The target is a YbjN domain-containing protein from Corynebacterium, possibly a single domain of it: MATDPHPVTIERIAGIIADSELLDAAAAPDSSTDTASSIKLSFPDGEVVFALQGASLICDALWAGRIPSEQAATVLAVVNEWNLTNVRPTLRFFELEDAVLRCAASRRNALPDALNDEQLRHVVLGSLHAATQAFAGLAQAFPQAVTWQDDATTITIDAASVTEPTTAREDA

The starting design is a 72-residue helical minibinder: MKIYNFMKMLNRIVDNLEKLSDEELNRVLNSPEAKELFKFYPDIGKLVKDVDKMSREEKIEAIREFLRRLRQ

A model of the two together, with the target as the first chain:
Amino acid sequence: MATDPHPVTIERIAGIIADSELLDAAAAPDSSTDTASSIKLSFPDGEVVFALQGASLICDALWAGRIPSEQAATVLAVVNEWNLTNVRPTLRFFELEDAVLRCAASRRNALPDALNDEQLRHVVLGSLHAATQAFAGLAQAFPQAVTWQDDATTITIDAASVTEPTTAREDA
Amino acid sequence: MKIYNFMKMLNRIVDNLEKLSDEELNRVLNSPEAKELFKFYPDIGKLVKDVDKMSREEKIEAIREFLRRLRQ
């Protein structure tokens, strides 16, 4: 049963997200339309949207950080560096009203005609993992833009990730 | 949310796995989040059925292999 491949639909992705302790019920679909044309997941550090475009699954992740437009040169440098060193997701940035820059990460997965449930969960998990990596990179580059608190992890890991203070990043 | 936060934690520790204590490695591999994810990677799931019998190096490699699979 779980191994039977089926065409991918947004309803099927929403079912996996809603049904799984992997992603839990806080990830309700976007209700902005009468039909489910995409699914939006909201997290403290950003929003992730899944949509189908032709034979591809698009995962578009919008980072929650708001960066003053005065830092545009730095944002461009960070985005370009990421895109040079990471195949995906691809970073981009844009300006909103009030001179604020926002960053987004996009990943596209070309899908076969059908996937079983395990294969589809793998694609969804992989896309979410890629979004978390992009958000972490942005948070590291722009710590002053981080105005949220993440929920506590189920696992406390404290010593290895805070071993050296880094006060400033200067190219020599 | 639990799985999302678990993946964020894995990203934070991946480059420093050799610095984690045995207790920390055990907590990662025995977590409900890890057990749920191992259902999709049965070869890794077989290795981590009894974490207490795994060497430290095997624990680290299981975490690395899991992250490698997520990126595929």
């Amino acid at each position: 049963m779980a191994t039977d491949p089926h065409p991918v639909t947004i309803e099927r992705i929403a079912g996996i997200i809603a049904d799984s302790e992997l992603l839990d019920a806080a990830a309700a679909p976007d209700s902005s339309t009468d039909t489910a044309s995409s699914i939006k997941l909201s997290f403290p550090d950003g929003e992730v949207v899944f949509a189908l475009q032709g034979a591809s699954l698009i995962c578009d992740a919008l980072w929650a950080g708001r960066i003053p437009s005065e830092q545009a040169a730095t944002v461009l440098a960070v985005v370009n560096e990421w895109n040079l060193t990471n195949v995906r997701p691809t970073l981009r940035f844009f300006e909103l009203e009030d001179a604020v820059l926002r960053c987004a990460a996009s990943r596209r997965n070309a899908l076969p005609d059908a996937l079983n449930d395990e294969q589809l969960r793998h694609v969804v998990l992989g896309s979410l993992h890629a979004a978390t990596q992009a958000f972490a990179g942005l948070a590291q580059a722009f710590p002053q833009a981080v105005t949220w608190q993440d929920d506590a992890t189920t696992i406390t890991i404290d010593a290895a990730s805070v071993t050296e203070p880094t006060t400033a990043r200067e190219d020599a | 949310m639990k799985i999302y936060n678990f993946m964020k934690m894995l990203n934070r520790i991946v480059d420093n796995l050799e610095k984690l204590s045995d207790e920390e490695l055990n907590r990662v591999l025995n977590s409900p989040e890890a057990k749920e994810l191992f259902k999709f990677y049965p070869d890794i799931g077989k290795l981590v059925k009894d974490v207490d019998k795994m060497s430290r190096e095997e624990k680290i490699e299981a975490i690395r292999e899991f992250l490698r699979r997520l990126r595929q």

The site centers on a target helix bearing Arg121, His122, Leu125, Leu128, His129 and Thr132. Around it lie Phe43, Asp45, the stretch from Asp19 to Asp24, and a loop from Asp150 to Ala159. The binder's first helix runs across the site, with further contacts from its other helices and loops.

All structures and outcomes here are computed, and none was measured in the laboratory. Each round mutates the reference, the best design so far.

## Round 1

Introduced into the starting design, Lys8→Arg/Leu37→Val/Gln72→Phe produces a predicted loss in binding. Arg8 keeps the lysine's salt bridges to target Asp45 and Asp150, and Phe72 settles against target His122. The shorter Val37, however, no longer reaches target Leu125, and binder Glu33 loses its hold on target Thr154. These lost contacts may explain the decline, but no mutation is isolated. The reference stays.

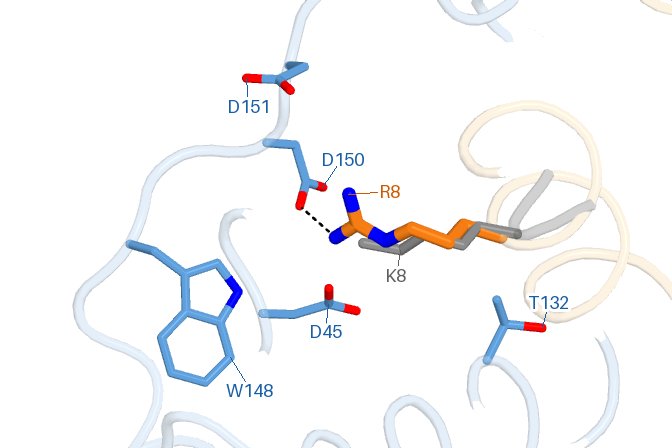
Lys8→Arg near target Asp45, Thr132 and Asp150, with the old side chain in gray, the new one in orange and target residues in blue. Only one of the repeated predictions is pictured each time, with dashes for its possible hydrogen bonds; a bond that most other predictions lack is treated as absent in the text.

## Round 2

Taken together, Asn11→His/Ile13→Leu/Glu33→Tyr appears in the model to disfavor binding strongly. In the reference, Asn11 hydrogen-bonds to target His129 and Thr132, Ile13 rests on Ile157, and Glu33 hydrogen-bonds to Thr154. The variant cannot be placed reliably on the target, so its contacts are unknown. Rings at positions 11 and 33 may fit these polar sites poorly. The variant is discarded.

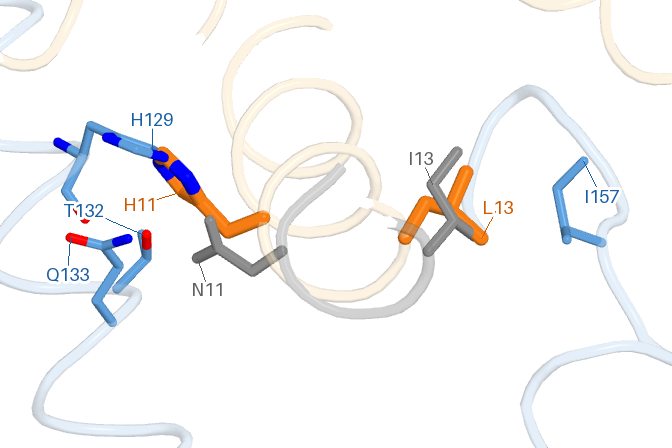
Asn11→His and Ile13→Leu, laid onto the reference pose, with target His129, Thr132, Gln133 and Ile157.

## Round 3

The Ile3→Glu/Glu33→Ala/Glu36→His variant is expected to bind far more weakly than the reference. It too lacks a dependable pose and is dropped. Glu3 puts a charge where isoleucine covered target Leu22, and Ala33 cannot make the side-chain hydrogen bond to Thr154. Either could be costly, whereas the replaced Glu36 only grazed target Ser20.

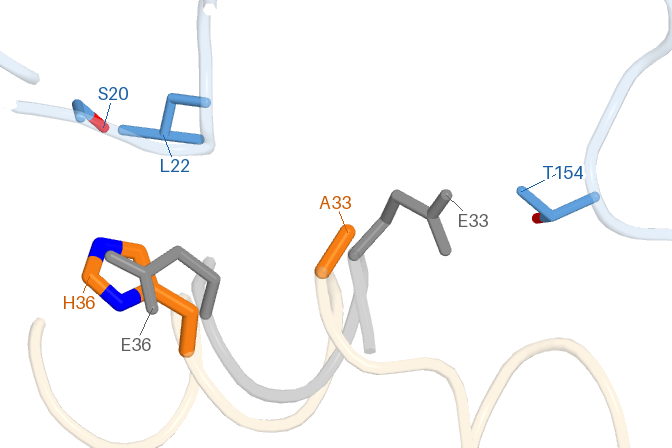
Glu33→Ala and Glu36→His, laid onto the reference pose, with target Ser20, Leu22 and Thr154.

## Round 4

In predicted binding, the Lys19→Ser variant is essentially unchanged. Lys19, in a binder loop, only brushes target Thr163, and serine makes no lasting contact, consistent with a peripheral position. Binder Met7 also slips off target Leu128 without evident cost. The reference keeps Lys19.

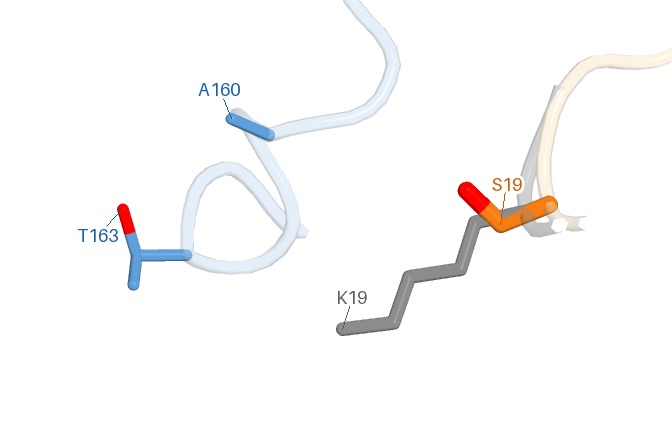
Lys19→Ser beside target Ala160 and Thr163.

## Round 5

Introduced into the reference, Arg27→Lys produces no net change in computed binding. Arg27, on the second helix, hydrogen-bonds to the backbone of target Thr156, while lysine merely skims Ile155 and Thr156. Either that bond adds little, or a new contact between binder Asn11 and target Gln133 offsets its loss. Arg27 is retained.

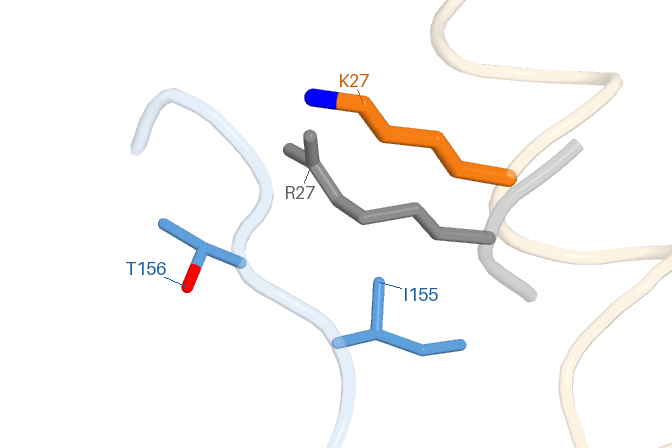
Arg27→Lys beside target Ile155 and Thr156.

## Round 6

Taken on its own, Glu24→Leu appears binding-neutral in the model. Glu24, also on the second helix, lies against target Ile157 but close to the like charge of Asp158. Leucine removes that charge yet hardly reaches Ile157. Elsewhere, binder Lys19 gains contact with target Val162 and binder Ser31 leaves target Ile155. These small changes may cancel, and the mutation is not adopted.

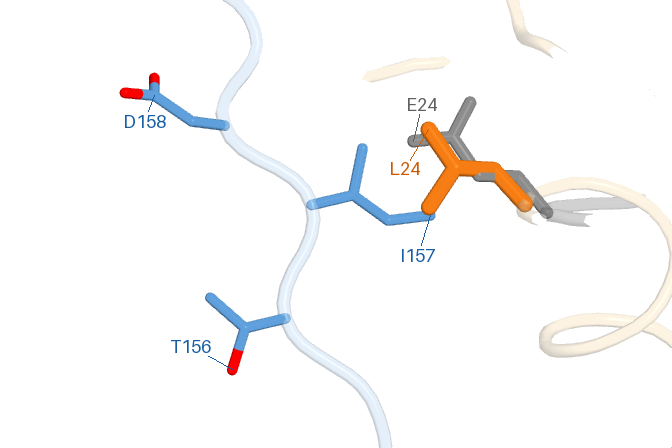
Glu24→Leu near target Thr156, Ile157 and Asp158.

## Round 7

The Tyr41→Ser variant is predicted to bind on par with the reference. Tyr41, in a binder loop, leans on target His122 and hydrogen-bonds to it. Serine does neither, while binder Met7 gains contact with target Leu125. The tyrosine thus seems dispensable in this background, though it stays in the reference.

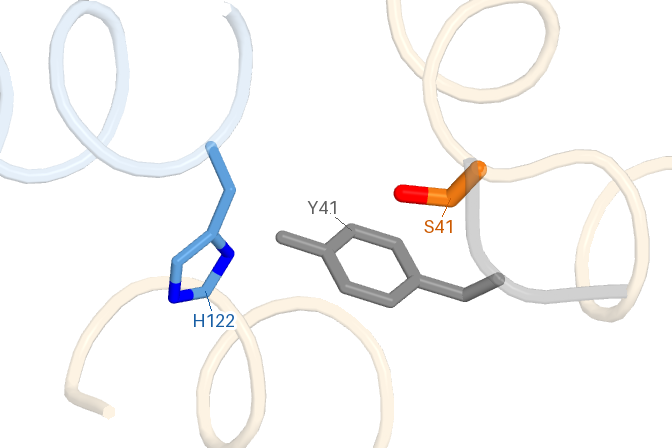
Tyr41→Ser opposite target His122.

## Round 8

Modelled binding of the Phe6→Leu/Asn11→Met/Asn16→Met variant is impaired. Leu6 gives up most of the phenylalanine's contact with target Ile155. Met11 lies against target His129 and Gln133 but loses the asparagine's hydrogen bonds. Met16 reaches target Ala159 from a previously unengaged loop position, and binder Met7 and Phe40 also gain contacts. The added packing apparently cannot make up for the losses at position 6, position 11 or both. The reference stays.

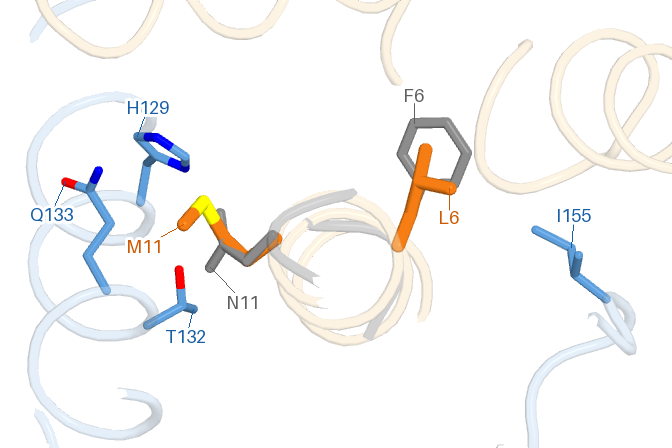
Asn11→Met and Phe6→Leu with target His129, Thr132, Gln133 and Ile155.

## Round 9

Introduced into the reference, Met7→Gly produces a large predicted loss in binding. Met7 extends from the first helix onto target Leu128 and His129, and with glycine there the model finds no convincing pose. Removing the side chain probably leaves a gap at the center of the interface, and glycine may also destabilize the helix. The mutation is discarded.

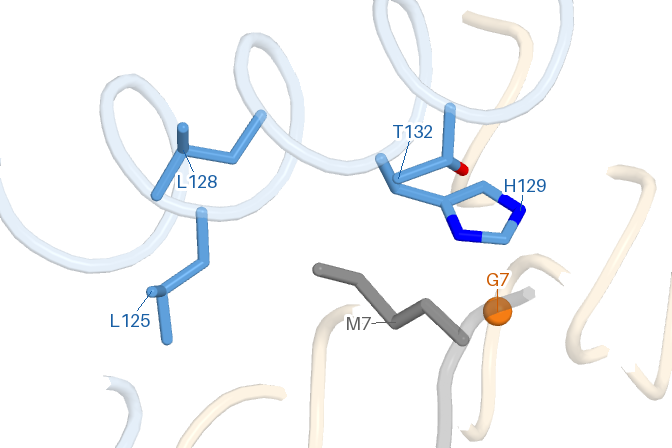
Met7→Gly facing target Leu125, Leu128, His129 and Thr132.

## Round 10

Taken on its own, Asn11→Gln appears to disfavor binding in the prediction. Glutamine carries the same amide one methylene farther out. It keeps the hydrogen bond to target His129 and touches Gln133, but loses the bond to Thr132. Asparagine's length seems suited to bridging His129 and Thr132, which also fits the losses with histidine and methionine, although those came with other mutations. Asn11 is kept.

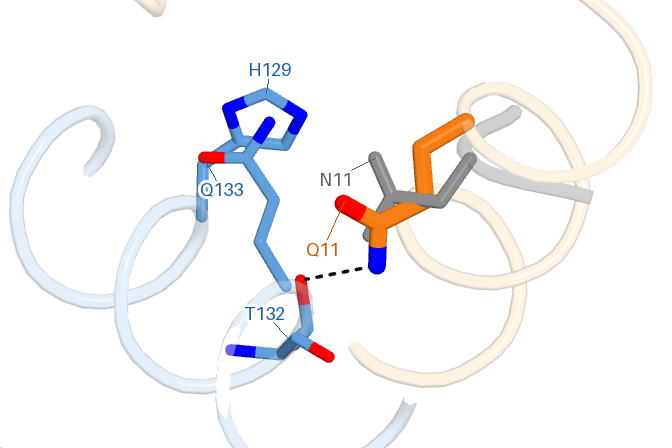
Asn11→Gln with target His129, Thr132 and Gln133.

## Round 11

The Glu36→Lys variant is expected to bind much more strongly than the reference. Glu36, on the third helix, made only glancing contact with target Ser20. Lysine hydrogen-bonds to the backbone of Asp19 and lies along Ser20 and Glu21, while binder Asn5 gains contact with target Asp151. Replacing a negative charge with a positive one beside the acidic Asp19 and Glu21 plausibly turns repulsion into attraction. This variant becomes the reference.

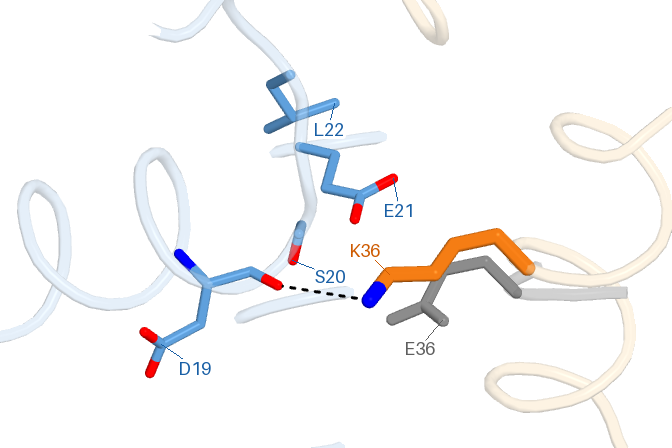
Glu36→Lys beside target Asp19, Ser20, Glu21 and Leu22.

## Round 12

In computed binding, the Met1→Ser/Met7→Phe/Phe40→Trp variant is improved. In the reference, Met1 forms backbone hydrogen bonds with target Leu22 and Leu23 and touches Leu23, Asp24 and Phe43. Ser1 instead bonds to the Glu21 backbone and touches Leu22 and Phe43. Phe7 spans target Leu125, His129 and Thr132, where methionine met Leu128 and His129. Trp40 keeps the phenylalanine's partners, Ser20, Arg121 and Leu125.

Binder Tyr4 now covers Leu128, and Asn11 adds a bond to the Thr132 backbone. Binder Glu24 no longer sits near the charge of Asp158, and Leu70 leaves Leu125. Fuller aromatic packing on the central helix is a plausible cause of the gain, but the mutations are not tested separately. All three are carried into the new reference.

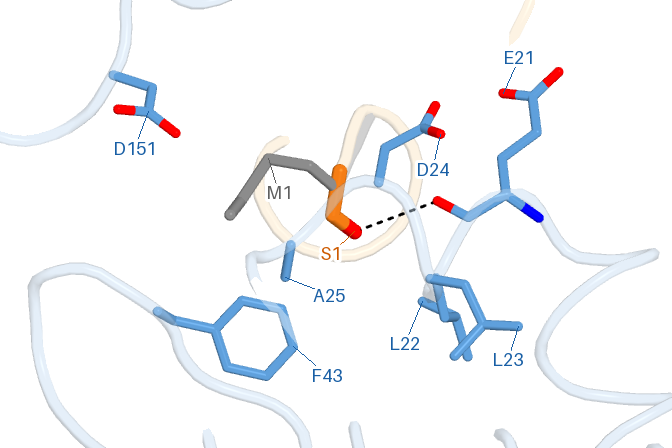
Met1→Ser near target Glu21, Leu22, Leu23, Asp24 and Phe43.

## Round 13

Introduced into the reference, Phe7→Val/Arg27→Tyr/Leu37→Met produces a large loss in modelled binding. Val7 retains target His129 but not Leu125 or Thr132. Tyr27 trades the backbone bond to Thr156 for contact with Ile157, and Met37 loses the leucine's faint contact with Leu125. Binder Tyr4 also leaves Leu128, and Asn11 loses Gln133 and the Thr132 backbone, although Arg71 reaches His129. Given the glycine result, a small side chain at position 7 is the likeliest cause, but the other mutations may contribute. The reference stays.

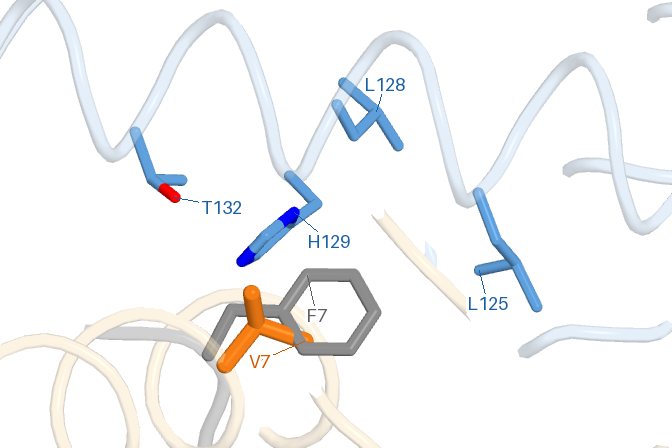
Phe7→Val facing target Leu125, Leu128, His129 and Thr132.

## Round 14

Taken on its own, Lys2→Pro appears neutral for predicted binding. Both residues only graze target Glu21. Proline is often tolerated at the start of a helix, which may explain the lack of effect. The reference keeps Lys2.

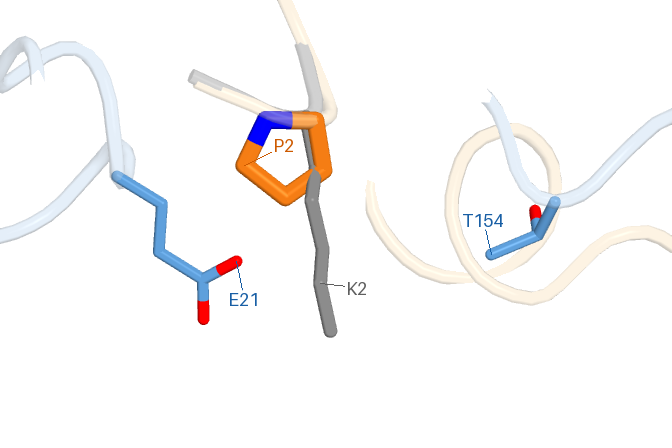
Lys2→Pro with target Glu21 and Thr154.

## Round 15

The Glu24→Gln variant is predicted to bind about as well as the reference. Here Glu24 rests on target Ile157 and hydrogen-bonds to the backbone of Asp158 and Ala159. Glutamine keeps only the Ile157 contact. Together with the leucine result, this suggests that neither the charge nor these bonds matter much. The mutation is not adopted.

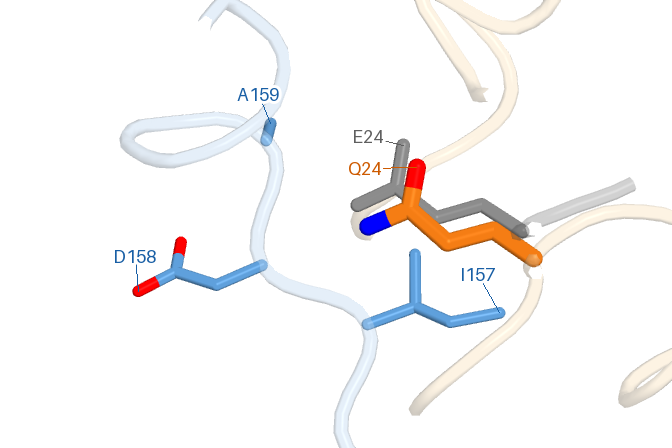
Glu24→Gln beside target Ile157, Asp158 and Ala159.

## Final design

The best design is the round 12 variant, Met1→Ser/Met7→Phe/Glu36→Lys/Phe40→Trp relative to the start: SKIYNFFKMLNRIVDNLEKLSDEELNRVLNSPEAKKLFKWYPDIGKLVKDVDKMSREEKIEAIREFLRRLRQ

Its predicted binding is far stronger than that of the starting design, and its interface is modelled with confidence. In this complex, Lys36 forms a salt bridge with target Glu21.

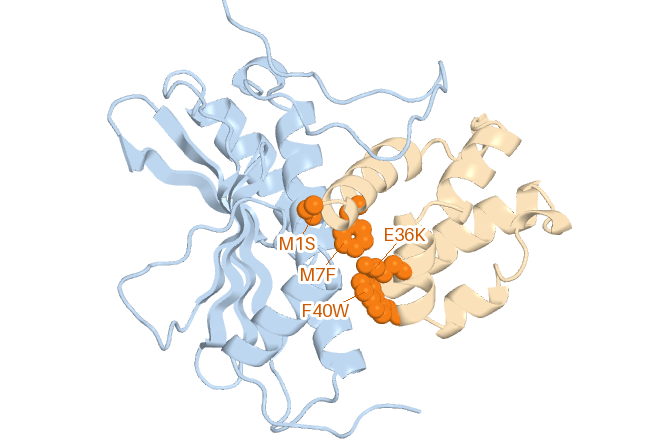
The final complex, with the target in pale blue, the binder in pale orange and the side chains that differ from the start as orange spheres.

## What the predictions favor

The predictions favor a large hydrophobic side chain at binder position 7, against the target helix around Leu125 and His129. They also favor asparagine at 11, to bridge His129 and Thr132, and lysine at 36, beside Asp19 and Glu21. Phe7, Ser1 and Trp40, the last covering Arg121 and Leu125, are supported only as a set.

Other contacts are present but never varied alone. Binder Tyr4 lies on Phe43, Leu128 and Thr132, Lys8 pairs with Asp45 and Asp150, and Glu33 bonds to Thr154. Nonpolar Ile3 covers Leu22, while Phe6, Met9 and Ile13 cover Ile155 and Ile157.

Positions 2, 19, 24, 27 and 41 tolerate the single mutations tried. The models argue against a small residue at 7, a longer one at 11, and a negative charge at 36.